The antibody covered a mixed surface on its target, a bacterial DUF2442 domain-containing protein. A loop offered acidic, basic and ring-shaped side chains, and beside it a strand ran through a short helical turn into an acidic stretch.

Target sequence: MNTAFDNISIIEVSFPKDKIEVTLSDGRSVAVPLSWFPKLSQAPDKELHLFEISPKGYGIHWPKLDEDISIKSFI

Starting antibody variable domains: VH: EVQLVESGGGLVQPGGSLRLSCAASGFTFDDYWMSWVRQAPGKGLEWVSVIYTKGSTKYADSVKGRFTISRHNSKNTLYLQMNSLRAEDTAVYYCARVDIGLDVWGQGTTVTVSS VL: DIVMTQSPSFLSASVGDRVTITCRASQGIEIFSLAWYQQKPGKAPKLLIYAASSLQSGVPSRFSGSGSGTEFTLTISSLQPEDFATYYCQQHLSSKPWTFGQGTKLEIK

Co-folded model of the target and the binder:
Amino acid sequence: MNTAFDNISIIEVSFPKDKIEVTLSDGRSVAVPLSWFPKLSQAPDKELHLFEISPKGYGIHWPKLDEDISIKSFI
Amino acid sequence: EVQLVESGGGLVQPGGSLRLSCAASGFTFDDYWMSWVRQAPGKGLEWVSVIYTKGSTKYADSVKGRFTISRHNSKNTLYLQMNSLRAEDTAVYYCARVDIGLDVWGQGTTVTVSS
Amino acid sequence: DIVMTQSPSFLSASVGDRVTITCRASQGIEIFSLAWYQQKPGKAPKLLIYAASSLQSGVPSRFSGSGSGTEFTLTISSLQPEDFATYYCQQHLSSKPWTFGQGTKLEIK
Repeated sequence: MNTAFDNISIIEVSFPKDKIEVTLSDGRSVAVPLSWFPKLSQAPDKELHLFEISPKGYGIHWPKLDEDISIKSFI
Repeated sequence: EVQLVESGGGLVQPGGSLRLSCAASGFTFDDYWMSWVRQAPGKGLEWVSVIYTKGSTKYADSVKGRFTISRHNSKNTLYLQMNSLRAEDTAVYYCARVDIGLDVWGQGTTVTVSS
Repeated sequence: DIVMTQSPSFLSASVGDRVTITCRASQGIEIFSLAWYQQKPGKAPKLLIYAASSLQSGVPSRFSGSGSGTEFTLTISSLQPEDFATYYCQQHLSSKPWTFGQGTKLEIK
């Protein structure tokens, strides 16, 4: 793992139309299509918003949907 | 100093109930996921449960439906309510803070389920 | 569930030896979810390695971790008497149930 991954974390998550967007600790905002994650794109909106950002921001987790996304999906 | 201290272990009959507590100090409790891990005598580590910061929970299949993890953030305390106890639940129960890895552990509290 | 299988389950080695313990996951896991723990008799486990290869603060530099996907290793470059312990790998930080390996008991001659 290079030092760039060691210093960058996810601090916020939002869902602009048909996308998932993260705010990173280095100031960037990155959005990718929600369709890349079929469980999320098919989830009720209520369950989509029940996520947890992992300790130190390495990933996003949906315990109820059994879905996990690594920060690597955004950088 | 970051510290976790478990309590509430003891001897209980099969079918009984017990509530474990874990007192946390030295860190912002609300910001961390918290976990219970157990170890039967002479055996390896077994994950029991996790509670997330927004209150979601997950359980090992072996305890699902019988155990309930909870937290009281203003008291800096993690709980494990154990119902319908079985002999195979006999173990040392550890409270652990979840960071990258389970980076802080208590010293454990012993639960013995025996007739 | 993701099954974590360690090898060997038991190891005896001399002070100064290089020791390698392997952990295999039943399916691919993110490297951030892989951790190694040391447990001495009568004590709580202690985190050694997080994120597959990152050394926890206060852990001697003779410990190292590597691997990705389904295969991970813990290496002790020069075994010391205080390294007598049982070692566990774990996958965690996921929405699936978290699982430990069965453990590797290391005895020092």

All structures and binding effects described here were inferred by computation, not observed in experiments. Numbering runs sequentially along each chain rather than following an antibody scheme.

At the start, the heavy-chain loops gathered around the target's Glu52, Pro55, Lys56 and Pro63, while the light-chain loops reached its Tyr58, His61, Asp66 to Asp68, Ser70 and Lys72. Each design was made from, and compared with, the best design so far.

Light-chain S95L, in CDR-L3, was predicted to destabilize the complex severely. Ser95 had hydrogen-bonded to the backbone of the target's Trp62 and Glu67 and to Asp68, while resting against Asp66. With leucine, no reliable binding arrangement emerged. A larger, wholly nonpolar side chain probably suited this polar spot poorly.

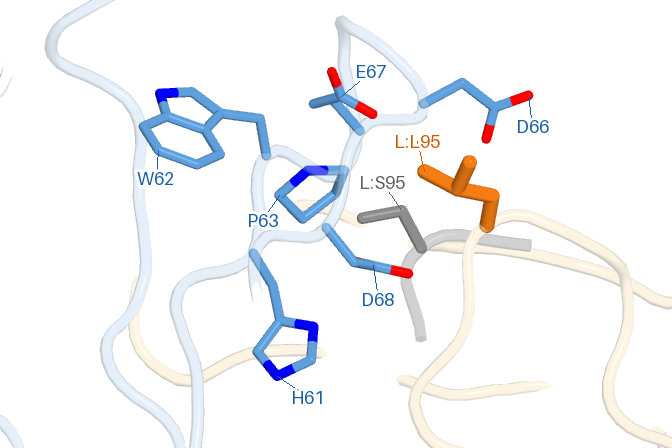
Light-chain S95L near the target's Trp62, Asp66, Glu67 and Asp68, with the old side chain gray, the new one orange and target residues blue. Here and below, any dashes link polar atoms that lie close in one sampled model; the description keeps to bonds found in a majority of the models.

Light-chain L93F, in the same loop, was expected to hurt binding. The backbone of Leu93 had hydrogen-bonded to the target's His61. Phenylalanine lost that bond but lay against Tyr58, Gly59, His61 and Asp68 through Ser70, and heavy-chain Tyr32 and Asp99 gained contacts too. The ring may have shifted the fit, showing that broader contact need not be better contact.

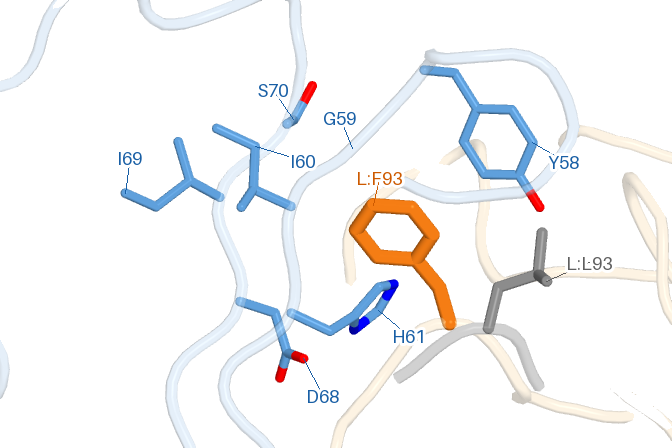
Light-chain L93F with the target's Tyr58 through His61 and Asp68 through Ser70.

In CDR-H1, heavy-chain W33Y was expected to hurt badly. Trp33 had hydrogen-bonded to the target's Glu52 and packed against Glu52, Ser54, Pro55 and His61, whereas the tyrosine design could not be placed with confidence. Tyrosine is also an aromatic hydrogen-bond donor, but it probably could not match the breadth and geometry of the indole.

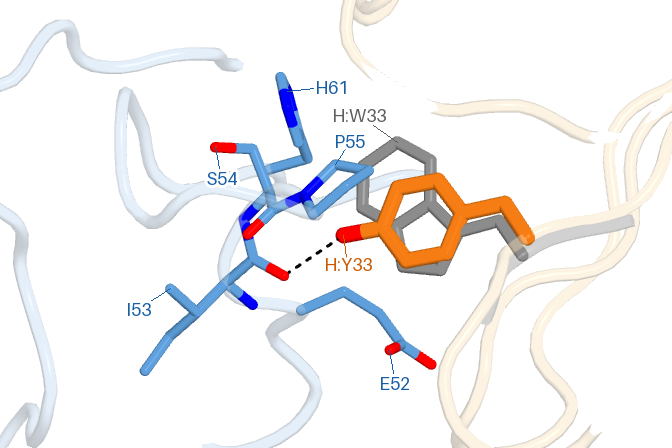
Heavy-chain W33Y with the target's Glu52, Ser54, Pro55 and His61.

Light-chain S95N was predicted to destabilize the complex. Asparagine kept serine's contacts with the target's Trp62 and Asp66 through Asp68, and light-chain Phe32 gained contact with the target's Ser70. However, light-chain Leu93 lost its backbone bond to His61, suggesting that the longer side chain was accommodated at a neighbor's expense.

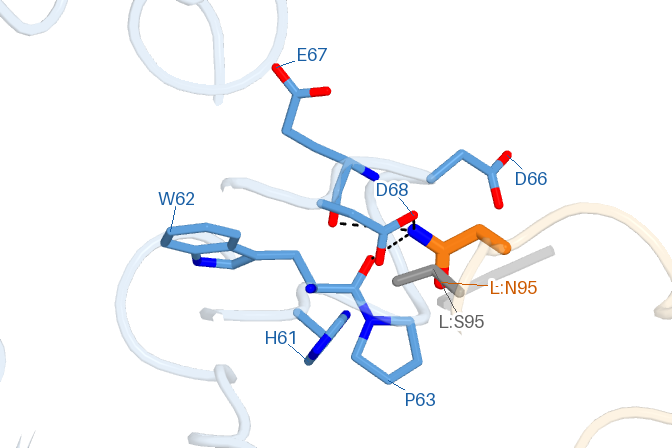
Light-chain S95N with the target's His61, Trp62 and Asp66 through Asp68.

For heavy-chain Y52W, in CDR-H2, the prediction was essentially no change. Tryptophan lay against the target's Glu52 and Pro63 just as tyrosine had, while heavy-chain Lys58 stopped packing against Pro63. Either ring seemed adequate, and the substitution was not retained.

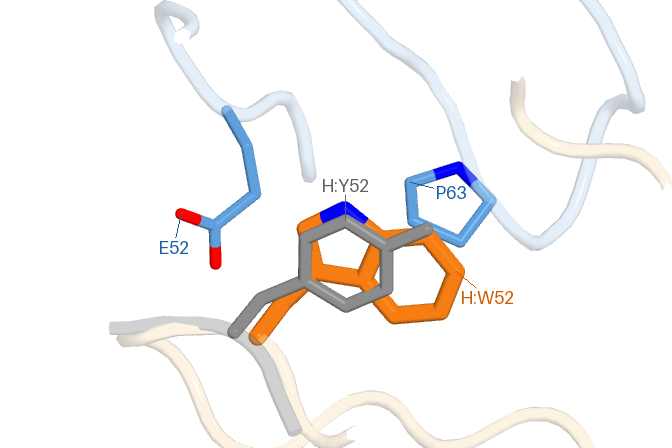
Heavy-chain Y52W beside the target's Glu52 and Pro63.

Light-chain S95T was predicted to stabilize the complex. Threonine gave up serine's bonds to the backbone of the target's Trp62 and Glu67, but kept those to Asp68 and packed against Pro63 and Asp68 as well as Asp66. Heavy-chain Asp99 also stopped packing against the target's Lys56. Adding just a methyl group while keeping the hydroxyl plausibly gave a snugger fit. This became the best design so far, and Thr95 was carried forward.

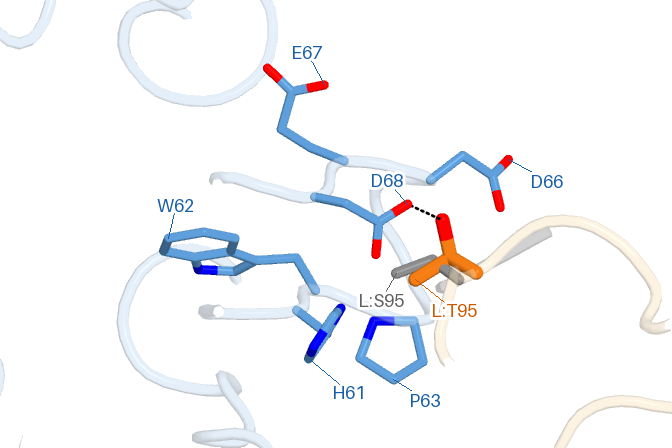
Light-chain S95T with the target's Trp62, Pro63 and Asp66 through Asp68.

Heavy-chain V98L, in CDR-H3, was expected to hurt considerably. Val98 had only grazed the target's Pro55, yet leucine left the complex without a dependable model. So slight a contact does not explain the result; valine may instead have supported the shape of its own loop.

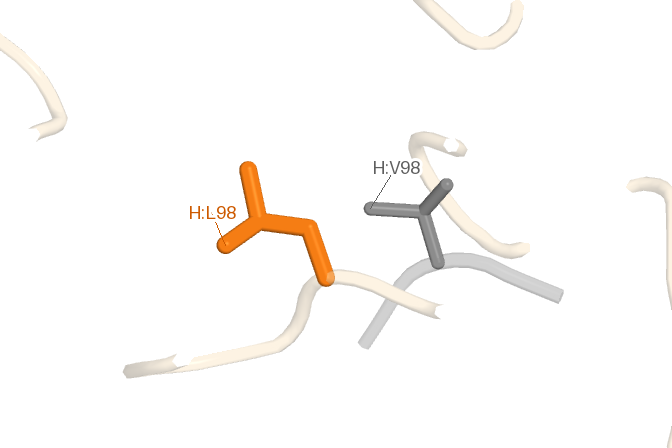
Heavy-chain V98L, with no target residue close enough to be drawn.

Heavy-chain K58V, in CDR-H2, was predicted to destabilize the complex sharply. Lys58 had formed a salt bridge with the target's Asp66, packed against Pro63 and hydrogen-bonded to that proline's backbone. Short, uncharged valine made no lasting contact. Light-chain Thr95 also lost its hold on Pro63 and its bonds to Asp68, although light-chain Phe32 gained contact with Ser70. The lysine therefore seemed to steady this whole region.

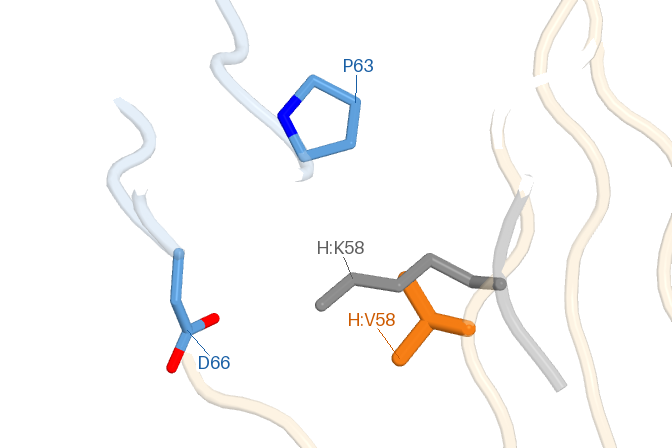
Heavy-chain K58V with the target's Pro63 and Asp66.

Back in CDR-H3, heavy-chain I100F was expected to hurt. Isoleucine and phenylalanine both packed against the target's Lys56 and Tyr58, so the contacts did not account for the difference. A broad, rigid ring may have fitted there less comfortably than an aliphatic side chain.

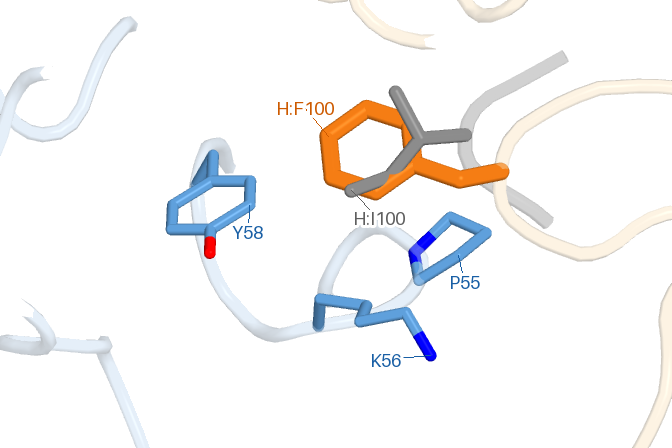
Heavy-chain I100F with the target's Pro55, Lys56 and Tyr58.

With heavy-chain S56I, in CDR-H2, the complex was predicted to be destabilized. Both serine and isoleucine rested against the target's Pro63, leaving no obvious explanation in the contacts. The added hydrophobic bulk found no new partner, and the position may prefer something small and neutral.

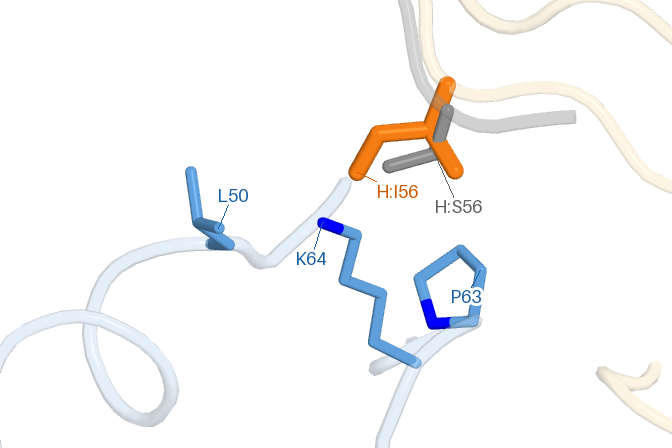
Heavy-chain S56I near the target's Leu50, Pro63 and Lys64.

Light-chain L93D was expected to hurt greatly. In the best design so far, Leu93 lay against the target's Pro55 as well as bonding to His61 through its backbone. Aspartate yielded no trustworthy complex. It removed nonpolar surface and probably brought a negative charge too near the target's Asp68.

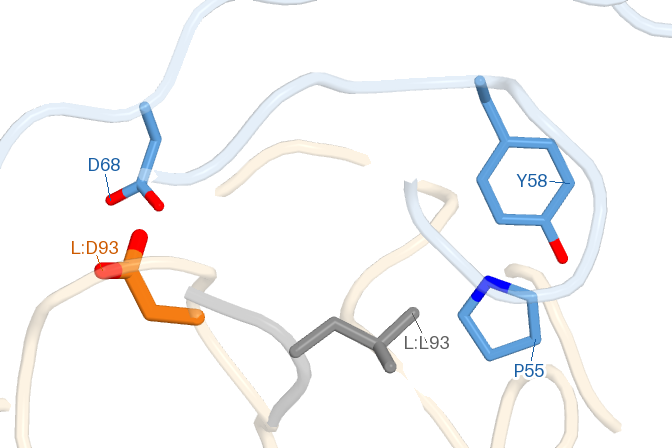
Light-chain L93D, laid onto the earlier design's pose, with the target's Pro55, Tyr58 and Asp68.

At the next position in CDR-L3, light-chain S94E was predicted to destabilize the complex strongly. Ser94 had only brushed the target's His61 and Asp68, but with glutamate the antibody had no clear placement. Repulsion from Asp68, crowding, or both could have been responsible.

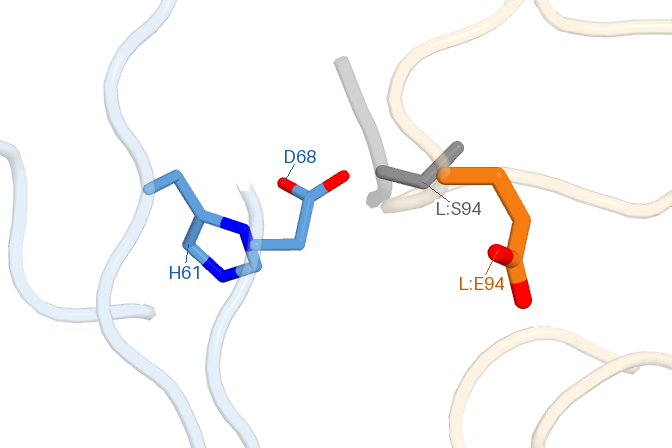
Light-chain S94E, laid onto the earlier design's pose, with the target's His61 and Asp68.

Light-chain S94D was expected to hurt heavily. It replaced the same lightly engaged serine with a shorter acid, and again no convincing arrangement appeared. Since shortening the side chain brought no relief, negative charge beside the target's Asp68 looked the likelier problem.

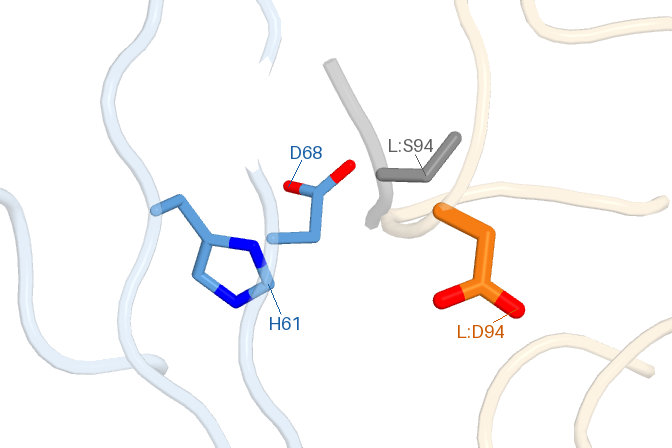
Light-chain S94D, laid onto the earlier design's pose, with the target's His61 and Asp68.

Light-chain L93M was predicted to destabilize the complex markedly. Methionine preserved the hydrophobic character that leucine had presented to the target's Pro55, yet the binding geometry became uncertain. Taken with the phenylalanine and aspartate designs, this suggested that leucine's compact, branched shape mattered along with its nonpolar nature.

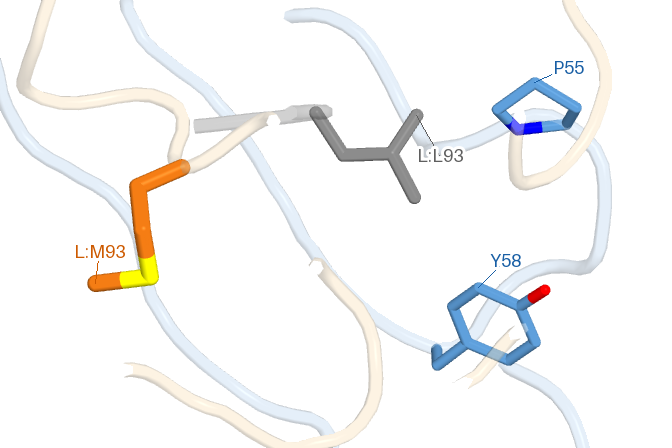
Light-chain L93M, laid onto the earlier design's pose, with the target's Pro55 and Tyr58.

Heavy-chain W33M was expected to hurt severely, and gave no reliable model of the complex. Methionine has neither a donor for the target's Glu52 nor a flat face to spread across Ser54, Pro55 and His61. As with tyrosine, the likely shortcoming was that only tryptophan supplied both the bond and the coverage.

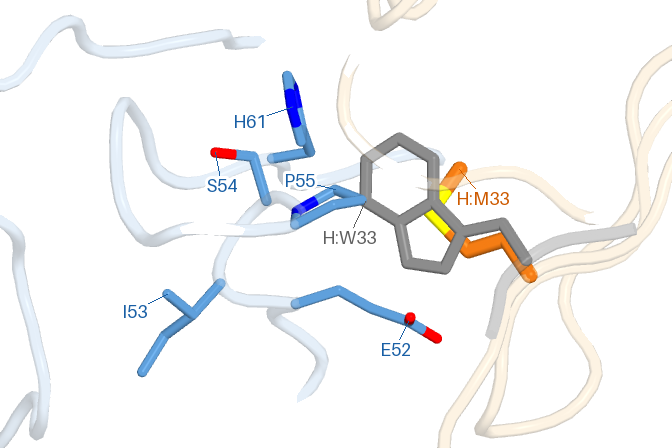
Heavy-chain W33M with the target's Glu52, Ser54, Pro55 and His61.

For heavy-chain S56D, a large destabilization was predicted. Serine had sat against the target's Pro63, while the aspartate design could not be positioned with any certainty, even though the target's positive Lys64 was nearby. A charge next to the proline may have been costly to shield from water. Like isoleucine, aspartate pointed to a preference for a small, neutral residue.

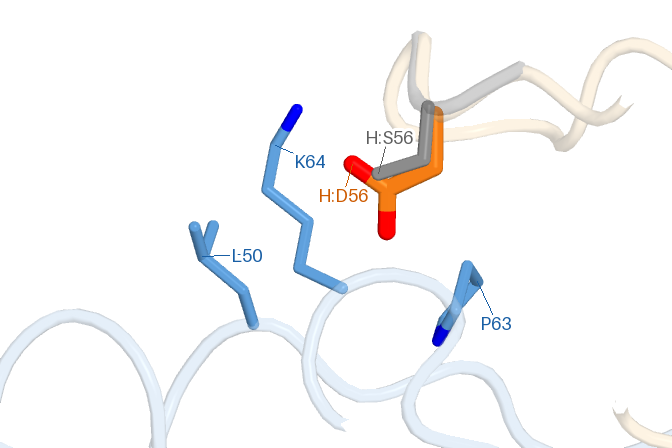
Heavy-chain S56D, laid onto the earlier design's pose, with the target's Leu50, Pro63 and Lys64.

Heavy-chain I100L was expected to help. Leucine kept isoleucine's packing against the target's Lys56 and Tyr58 and also reached Pro55. Elsewhere, heavy-chain Lys54 gained a hydrogen bond to the backbone of the target's His49. Moving the branch point outward probably improved the fit without the bulk of phenylalanine. Leu100 joined light-chain Thr95 in the best design so far.

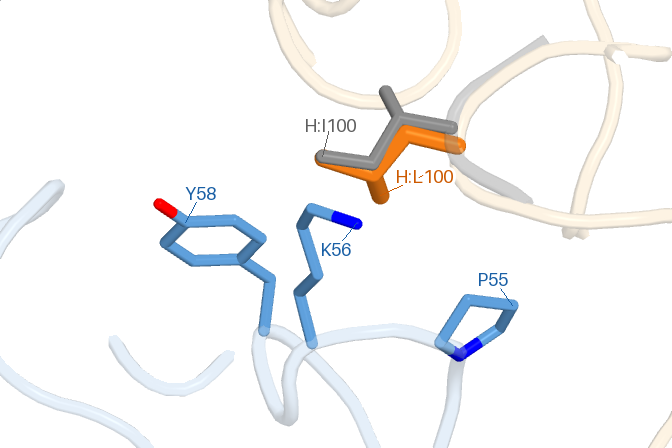
Heavy-chain I100L with the target's Pro55, Lys56 and Tyr58.

Light-chain Y50K, in the framework, was predicted to leave stability about the same. Tyr50 had made only glancing contact with the target's Lys56, and the new lysine made none that persisted. Heavy-chain Leu100 lost its packing against Pro55, so that contact alone may not explain leucine's advantage. Tyrosine was kept.

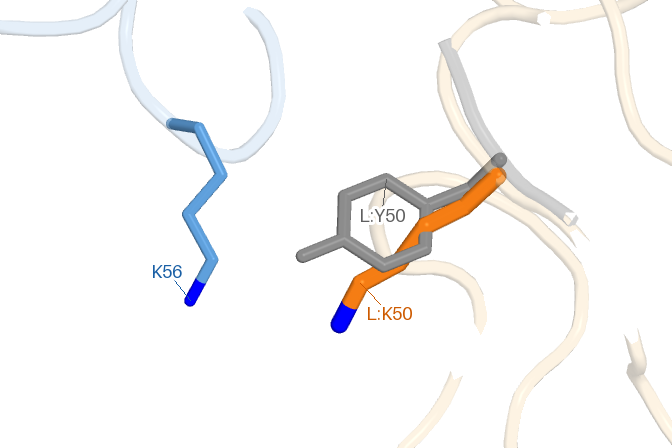
Light-chain Y50K near the target's Lys56.

The best design overall combined light-chain S95T with heavy-chain I100L. It was predicted to bind far better than the starting antibody, although its modelled interface was only moderately certain. In that model, light-chain Thr95 still held the target's Asp66 and Asp68 but no longer packed against Pro63.

Final antibody sequences: VH: EVQLVESGGGLVQPGGSLRLSCAASGFTFDDYWMSWVRQAPGKGLEWVSVIYTKGSTKYADSVKGRFTISRHNSKNTLYLQMNSLRAEDTAVYYCARVDLGLDVWGQGTTVTVSS VL: DIVMTQSPSFLSASVGDRVTITCRASQGIEIFSLAWYQQKPGKAPKLLIYAASSLQSGVPSRFSGSGSGTEFTLTISSLQPEDFATYYCQQHLSTKPWTFGQGTKLEIK

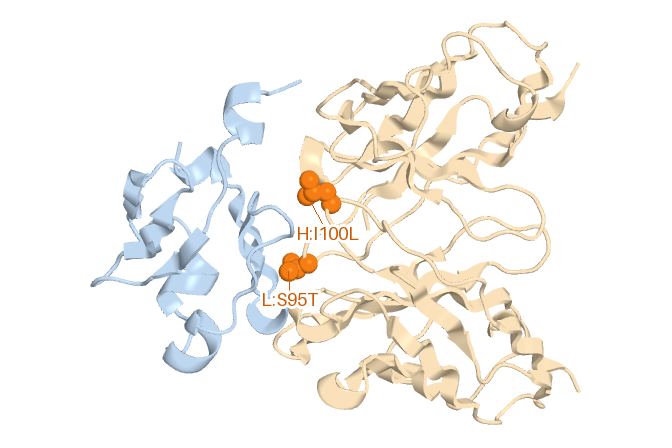
The whole final complex, with the target pale blue, the antibody pale orange and side chains that differ from the start as orange spheres.

For this target, the predictions favored tryptophan at heavy-chain 33, bonding to the target's Glu52 and covering Pro55 and His61, and a long, positive lysine at heavy-chain 58, reaching Pro63 and Asp66. They favored leucine at heavy-chain 100 and light-chain 93, against the loop around the target's Pro55, and the small, hydroxyl-bearing threonine at light-chain 95, beside Asp68. Heavy-chain 52 accepted tyrosine or tryptophan, while heavy-chain 56 and light-chain 94 did best with serine and heavy-chain 98 with valine.

Other modelled contacts were never tested by substitution: heavy-chain Thr53 and Lys54 hydrogen-bonded to the target's Glu52, heavy-chain Asp99 paired with Lys56, light-chain Glu30 paired with Lys72, and light-chain Phe32 lay against Tyr58 and Ser70.

The predictions argued against acidic residues at light-chain 93 and 94 or heavy-chain 56, against phenylalanine at either leucine position, and against extra bulk at heavy-chain 56 and 98 or anything larger than threonine at light-chain 95. Overall, they favored preserving the tryptophan and lysine anchors and making small adjustments of shape around them.